# Mutating a nanobody against a RelE/ParE family toxin

The target is a bacterial type II toxin-antitoxin system RelE/ParE family toxin: MFCIFTAQAETDLESIADYIALDNPARALSFVQEIRERCRHIAHAPRGYPLAPEYGEDIRKLPFGNYLILYTLQADDIVILHIPHSARDLPVHS

The starting nanobody, numbered sequentially along its chain: QVQLVESGGGLVQAGGSLRLSCAASGSTVSDYSIGWYRQAPGKQRELVAAIFRRGLILYADSVKGRFTLSRDNAKNTVYLQMNSLKPEDTAVYYCNVITKSEYWGQGTQVTVSS

Predicted complex (target, then binder):
């Protein structure tokens, strides 16, 4: 089971890195790697996280710090769609 | 999708200089946070320097004051200027998007002789 980041999810990671780097550039690097590692662990229980219908059909949410990891399952893959800040309500696109 | 190609490595005497290039294609280099990494034989790959999208730059302690990272948006390229080179700087150097660490190019070999 592979964990795949969409172009939007990759852009979200850059925005997260930019935000954290304002105060702590080394932490910006480590936090992005922690997000990627957390996403790889979804494979242990792909359906173990709640559905998030407010973000779209068949979308699940995984909280991580002040962010939400929004993903769906496609065949045998985990697809990371968006990583919004948890205080914001954003539309989900894949 | 951005493609990054490293170049500029070579053989140089200790105390010398080299400039490495990380040329981007398929996308604008300033849309990404770019890092230079190096790996010596038998050692783990380590971050050398990184430039964030807004231009903030981070250096590893071992290269501060000797290496300078810059970005030239007109040439769509990130440069690593390496001065006062030491034999311990000998490694294969890679550039990559720092938010994507899963795929690596061929790199460019830097060899510093005493």
């Amino acid at each position: 089971m592979f964990c795949i980041f969409t172009a939007q999810a990759e852009t979200d990671l850059e925005s997260i890195a930019d935000y954290i780097a304002l105060d702590n550039p080394a932490r910006a690097l480590s936090f992005v790697q922690e997000i990627r590692e957390r996403c790889r662990h979804i494979a242990h229980a792909p359906r173990g996280y709640p559905l998030a219908p407010e973000y779209g059909e068949d979308i699940r949410k995984l909280p991580f710090g002040n962010y939400l990891i929004l993903y769906t399952l496609q065949a045998d893959d985990i697809v990371i769609l968006h990583i919004p800040h948890s205080a914001r309500d954003l539309p989900v696109h894949s | 999708q951005v493609q990054l190609v490293e170049s500029g490595g070579g053989l140089v005497q200790a105390g010398g200089s080299l400039r490495l290039s990380c040329a981007a294609s398929g996308s604008t280099v300033s849309d990404y946070s770019i890092g230079w990494y190096r790996q010596a034989p038998g050692k783990q790959r380590e971050l050398v320097a990184a430039i964030f999208r807004r231009g903030l730059i981070l250096y590893a302690d071992s290269v501060k004051g000797r290496f300078t990272l810059s970005r030239d948006n007109a040439k769509n390229t990130v440069y690593l200027q390496m001065n006062s080179l030491k034999p311990e700087d000998t490694a294969v150097y890679y550039c990559n998007v720092i938010t994507k660490s899963e795929y690596w190019g061929q790199g460019t070999q830097v060899t510093v002789s005493s």

Every structure and binding outcome here is a computational prediction, and none comes from an assay.

## 1. What does D31Y/S33K do?

This CDR1 mutant is predicted to diminish binding sharply, so the starting design remains the baseline. Originally, binder D31 only grazes target E14, while S33 hydrogen-bonds to it. The mutant has no reliable pose, though crowding by the larger side chains is one possible cause.

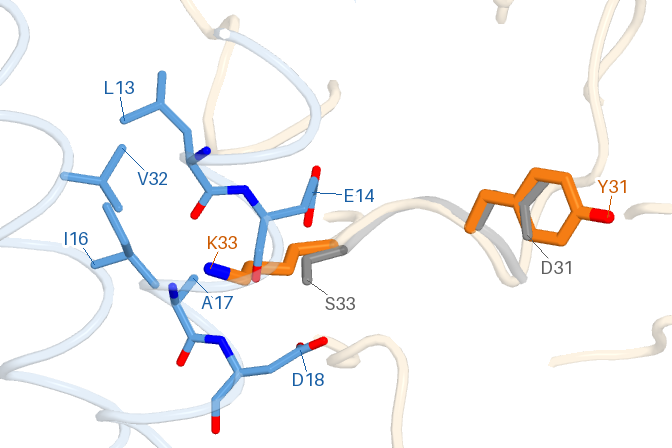
D31Y/S33K laid onto the baseline pose near target E14 and D18, with old side chains gray, new ones orange and target residues blue. Each close-up shows one of several predicted models, with close polar atoms joined by dashes; the description keeps to bonds found in a majority of the models.

## 2. How does K100R/E102N compare?

These CDR3 mutations are predicted to be tolerated, with little change, and the baseline stays. Binder K100 rests against target E10, and E102 forms salt bridges with target R36 and R40. Both replacements merely brush R36, which suggests those salt bridges are dispensable.

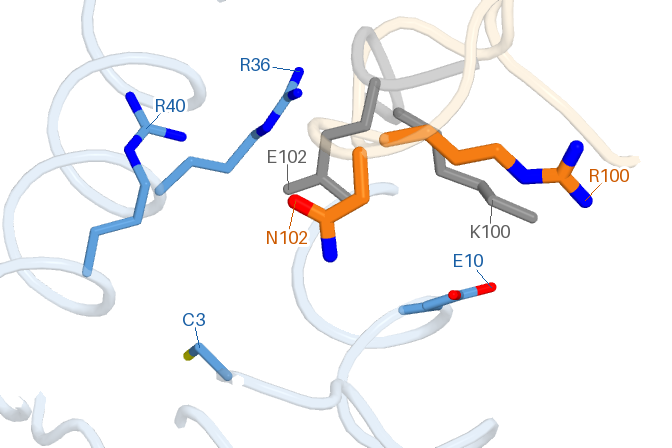
K100R/E102N beside target E10, R36 and R40.

## 3. What comes of L58F/S101L?

The pair is predicted to boost binding and becomes the baseline. In CDR2, binder L58 touches target P25, whereas F58 lies against A26 and L29. In CDR3, L101 trades serine's hydrogen bond to target Q33 for packing. Either could help by burying more nonpolar surface.

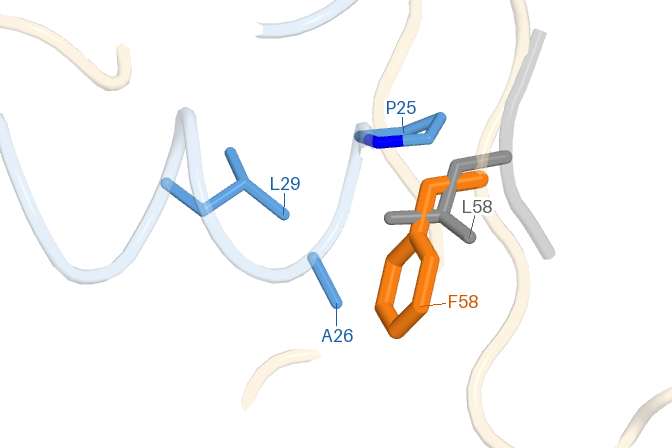
L58F with target P25, A26 and L29.

## 4. How does R53N/R54H fare?

It is predicted to be very damaging and is dropped. In the baseline's CDR2, R53 lies along target E14 and D18, forming a salt bridge with D18, which binder R54 also touches. The mutant cannot be placed reliably, perhaps because it sheds positive charge opposite this acidic patch.

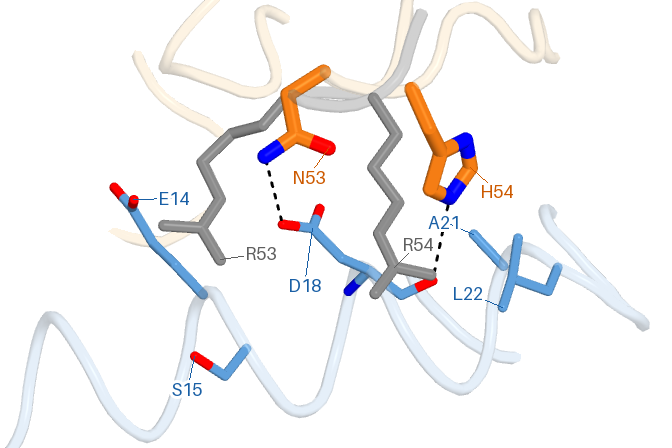
R53N/R54H near target E14, S15 and D18.

## 5. What happens with D31R/T99L?

The mutant is predicted to diminish binding greatly, leaving the baseline in place. Binder R31 finds no lasting contact. In CDR3, T99 nestles among target L13, E14 and V32 and hydrogen-bonds to E14; leucine reaches E10 but cannot make that bond. Binder R53 gains a salt bridge to E14, while I98 and L101 lose their hold on target Q33.

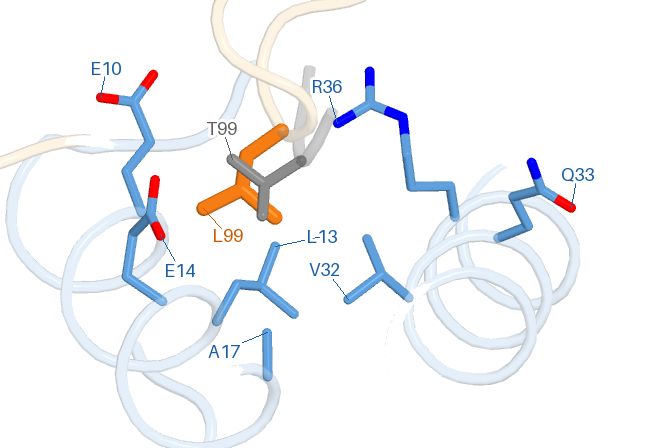
T99L among target E10, L13, E14 and V32.

## 6. What about F58I/T99Y?

This combination is predicted to be damaging and is set aside. Binder I58 keeps target L29 but exchanges A26 for P25. Y99 spreads onto target E10 and R36 and loses the E14 hydrogen bond. Binder I98 gains target V32, but L47 leaves L29 and K100 leaves E10, so the bulky ring may unsettle the fit.

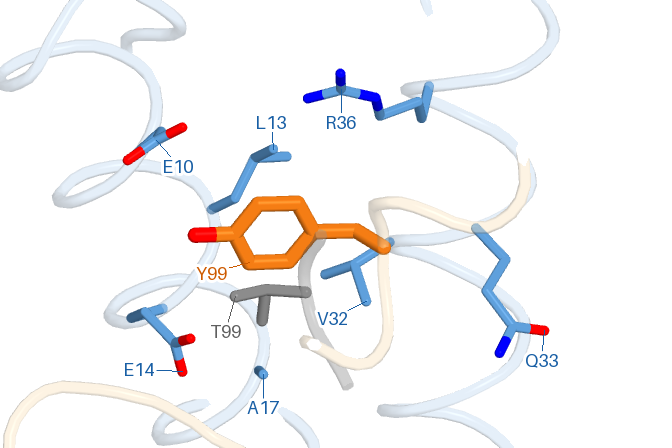
T99Y with target E10, E14, V32 and R36.

## 7. Where does R53K/T99H lead?

It is predicted to diminish binding steeply, and the baseline holds. Despite its positive charge, binder K53 loses the salt bridge to target D18 and the packing on E14, though it touches D18 and makes a backbone hydrogen bond there. H99 hydrogen-bonds to target E10 and E14, so charge and hydrogen bonding seem insufficient without the matching shape.

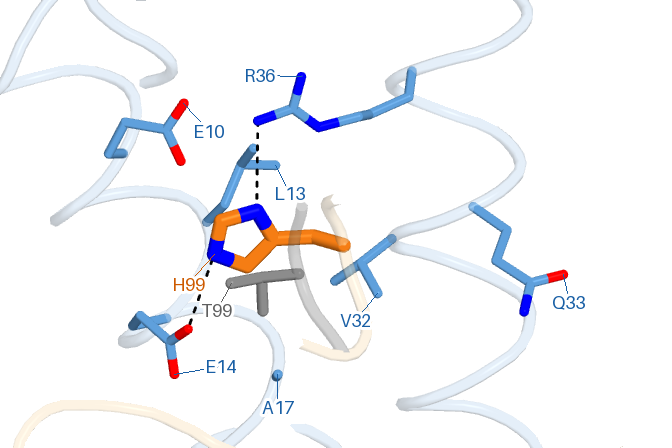
T99H near target E10, L13 and E14.

## 8. What is the effect of F52I/R53H?

These mutations are predicted to be severely damaging and are discarded. In CDR2, binder F52 covers a nonpolar patch of target A17, A21, P25, A28 and L29. No dependable pose emerges for the mutant, plausibly because isoleucine covers less surface and the mostly neutral histidine pairs poorly with target D18.

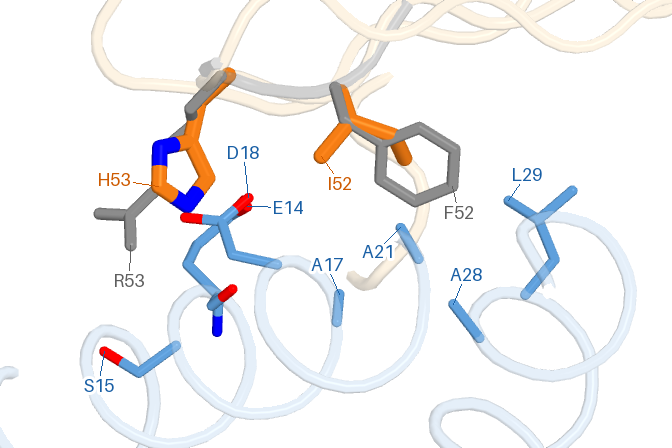
F52I/R53H laid onto the baseline pose near target A17, D18, A21 and L29.

## 9. How does R53L/F58W perform?

The mutant is predicted to diminish binding substantially and is not kept. Binder L53 touches only target E14, and although R54 takes over the salt bridge to D18, that apparently does not compensate. The larger W58 rests on target P25, giving up phenylalanine's contacts with A26 and L29.

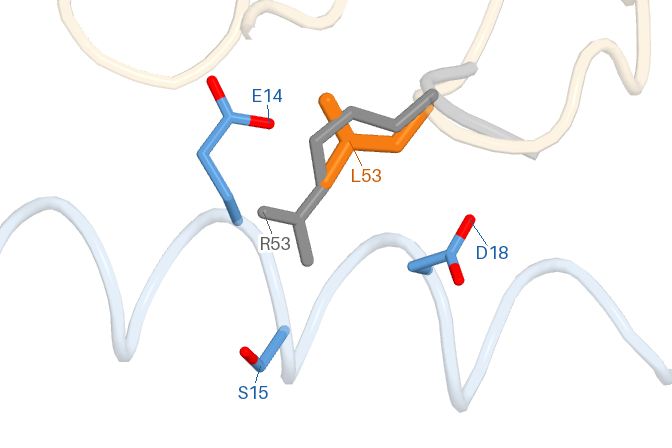
R53L beside target E14, S15 and D18.

## 10. What follows from F52M/R54S?

This pair is predicted to be highly damaging, so the baseline stands. Binder F52's flat ring gives way to a flexible chain, and R54, which lies against target D18, shrinks to serine. The pose becomes uncertain even with R53 intact, hinting that the ring matters, though S54 may contribute.

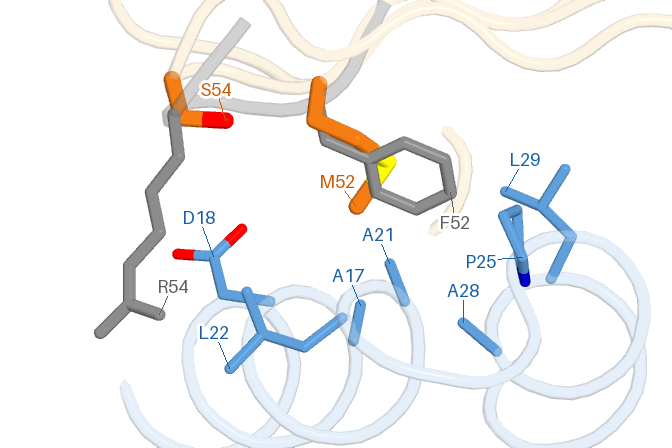
F52M/R54S near target D18, A21, P25 and L29.

## 11. What does Y32S/L101K change?

It is predicted to diminish binding and is left behind. At binder position 32, in CDR1, both residues only skim target E14. K101 gives up leucine's packing on target Q33, just brushing it and R36, whose positive charge may make lysine a poor neighbor.

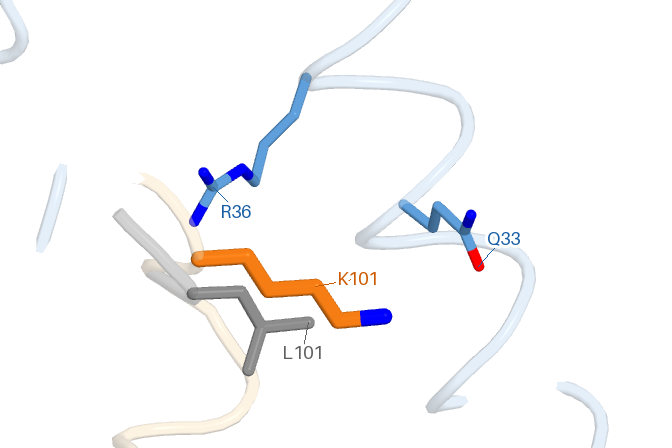
L101K beside target Q33 and R36.

## 12. How does F58Y/L101F turn out?

These aromatic mutations are predicted to be damaging, and neither is retained. Binder Y58 keeps target A26 and L29 but brings a hydroxyl to a nonpolar surface. F101 adds target R36 to its Q33 contact, while binder I98 loses its backbone hydrogen bond to Q33, possibly through a shift in the loop.

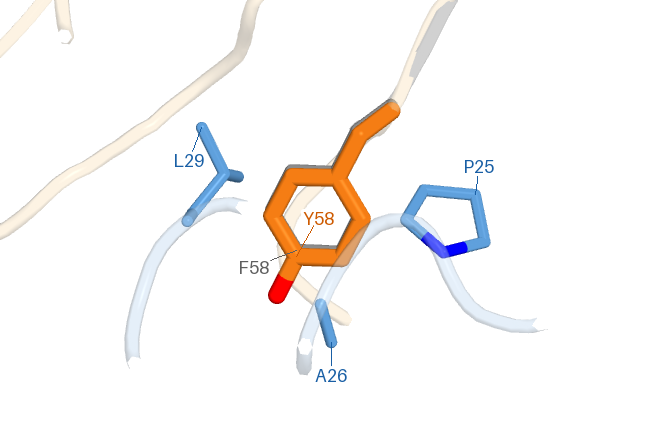
F58Y with target P25, A26 and L29.

## 13. What results from Y32D/T99V?

The mutant is predicted to diminish binding, so the baseline continues. Binder D32 puts a negative charge near target E14, a likely repulsion. V99 keeps threonine's packing but lacks the hydroxyl that bonds to E14. Binder R53 gains an E14 salt bridge but loses its packing on target D18, and I98 and L101 lose their Q33 contacts.

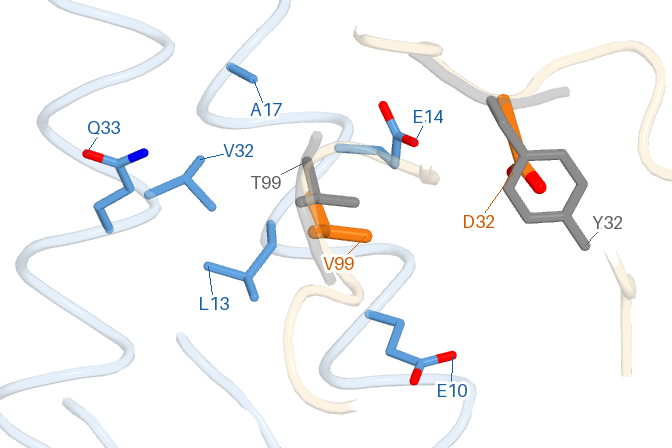
Y32D/T99V near target L13, E14 and V32.

## 14. What is the outcome of L56I/K100N?

This mutant is predicted to be advantageous and becomes the baseline. In CDR2, binder L56 touches target A21, while I56 also reaches L22 and P25, probably a closer nonpolar fit. N100 settles against target R36, surrendering lysine's salt bridge to E10 and backbone hydrogen bond to R36; these contacts offer no clear reason for a gain.

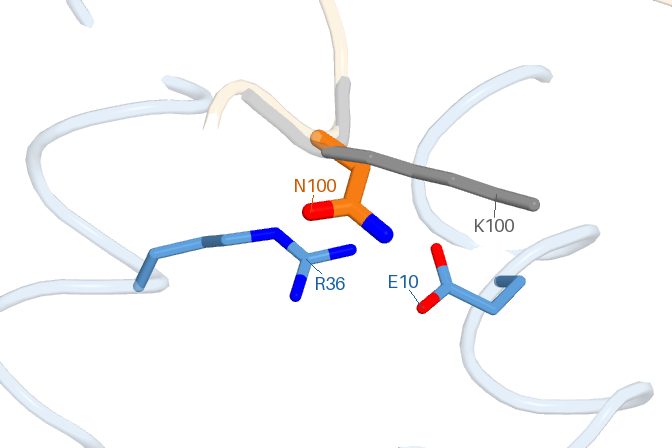
K100N with target E10 and R36.

## 15. What does Y32F/I56L bring?

It is predicted to diminish binding and is not adopted. Binder F32, like tyrosine, hardly meets target E14. Restoring L56 keeps target A21 and P25 but loses L22, which supports isoleucine here, although the accompanying mutation prevents a clean test.

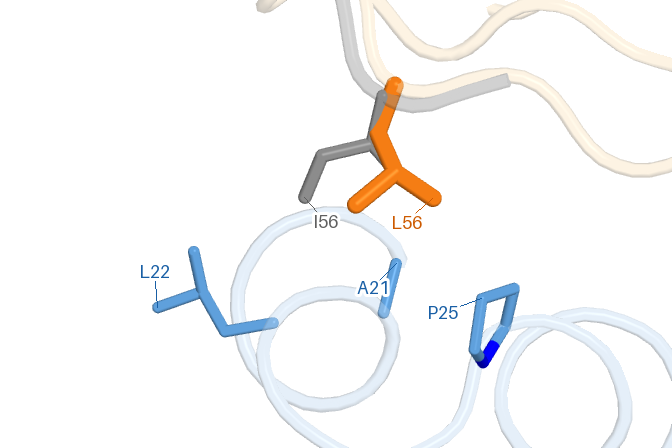
I56L beside target A21, L22 and P25.

## 16. How does F52H/F58T measure up?

The pair is predicted to be heavily damaging, and the baseline is unchanged. Both binder phenylalanines lie against target P25 and L29, and with polar replacements the mutant has no trustworthy pose. This hydrophobic surface probably needs nonpolar cover.

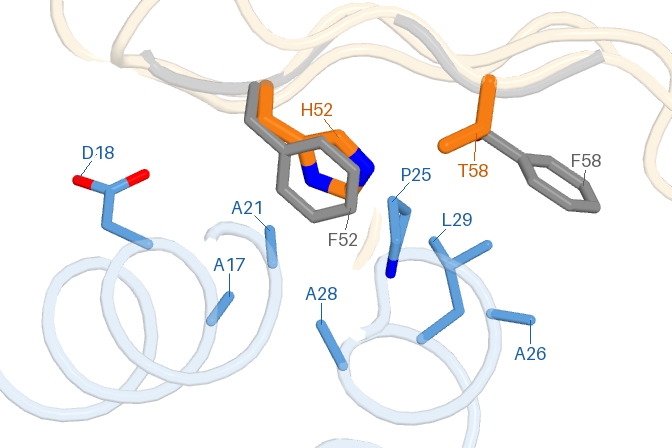
F52H/F58T laid onto the baseline pose near target A21, P25, A26 and L29.

## 17. What happens with R53M/I98L?

These mutations are predicted to diminish binding drastically and are dropped. In CDR3, L98 preserves isoleucine's contacts with target L29 and Q33. Binder M53 still lies along target E14 and D18, but loses the S15 hydrogen bond and D18 salt bridge. New contacts, including a salt bridge from binder R54 to D18, seem unable to replace them.

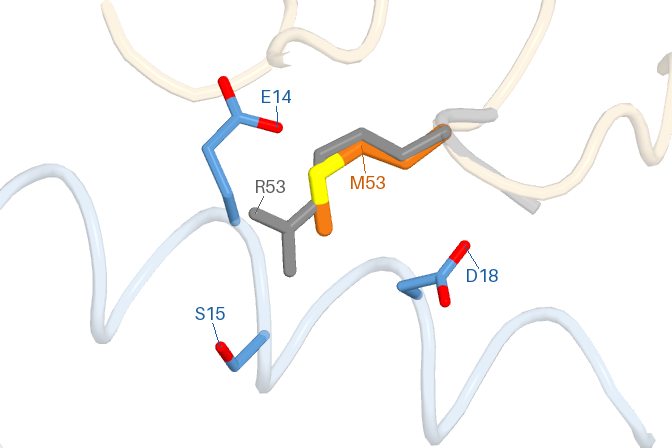
R53M with target E14, S15 and D18.

## 18. What does S33G/R54I do?

The mutant is predicted to boost binding and becomes the baseline. Binder G33 loses serine's side-chain hydrogen bond to target E14 but keeps the backbone one. I54 retains target D18 and adds the nonpolar L22. Binder A50 now meets target L29, and R53 gains a backbone hydrogen bond to D18, suggesting closer seating that either mutation might allow.

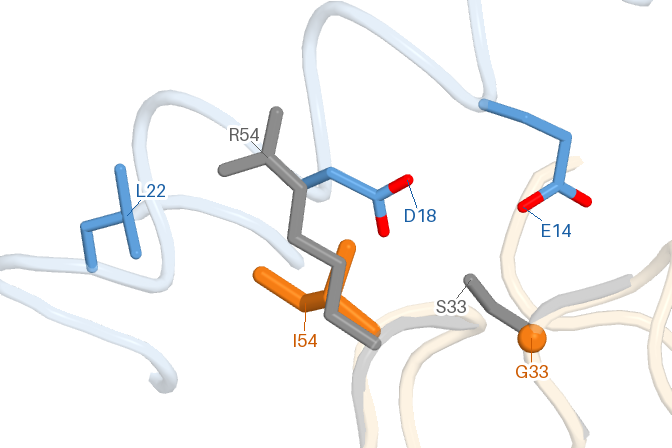
S33G/R54I near target E14, D18 and L22.

## What this target wants from a binder

The best design carries S33G/R54I/L56I/L58F/K100N/S101L. It has a confidently modelled interface and is predicted to bind far better than the start.

Its sequence is: QVQLVESGGGLVQAGGSLRLSCAASGSTVSDYGIGWYRQAPGKQRELVAAIFRIGIIFYADSVKGRFTLSRDNAKNTVYLQMNSLKPEDTAVYYCNVITNLEYWGQGTQVTVSS

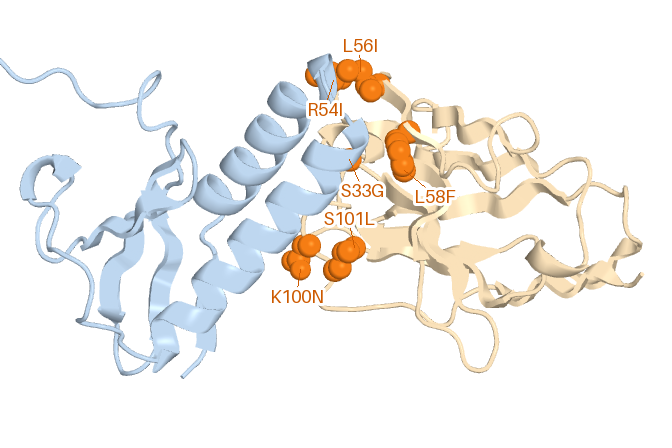
The whole final complex, with the target pale blue, the binder pale orange and side chains that differ from the start as orange spheres.

Because the mutations come in pairs, preferences at single positions are inferences. The predictions favor nonpolar cover over the target's helical surface from A17 to L29: phenylalanine at binder positions 52 and 58 and isoleucine at 54 and 56, supported by L47, A50 and I98 around target L29.

At the acidic patch, they favor arginine at binder position 53, reaching target E14, S15 and D18. They also favor the small, polar T99, which fits between target L13 and V32 while bonding to E14. A small residue at binder position 33 suits the backbone bond to E14, and L101 suits target Q33. Salt bridges from binder positions 100 and 102 appear optional.

The predictions argue against replacing binder F52, R53, F58 or T99, even with similar residues. They also disfavor a long side chain at binder position 33, a negative charge at 32, and lysine or a bulky ring at 101.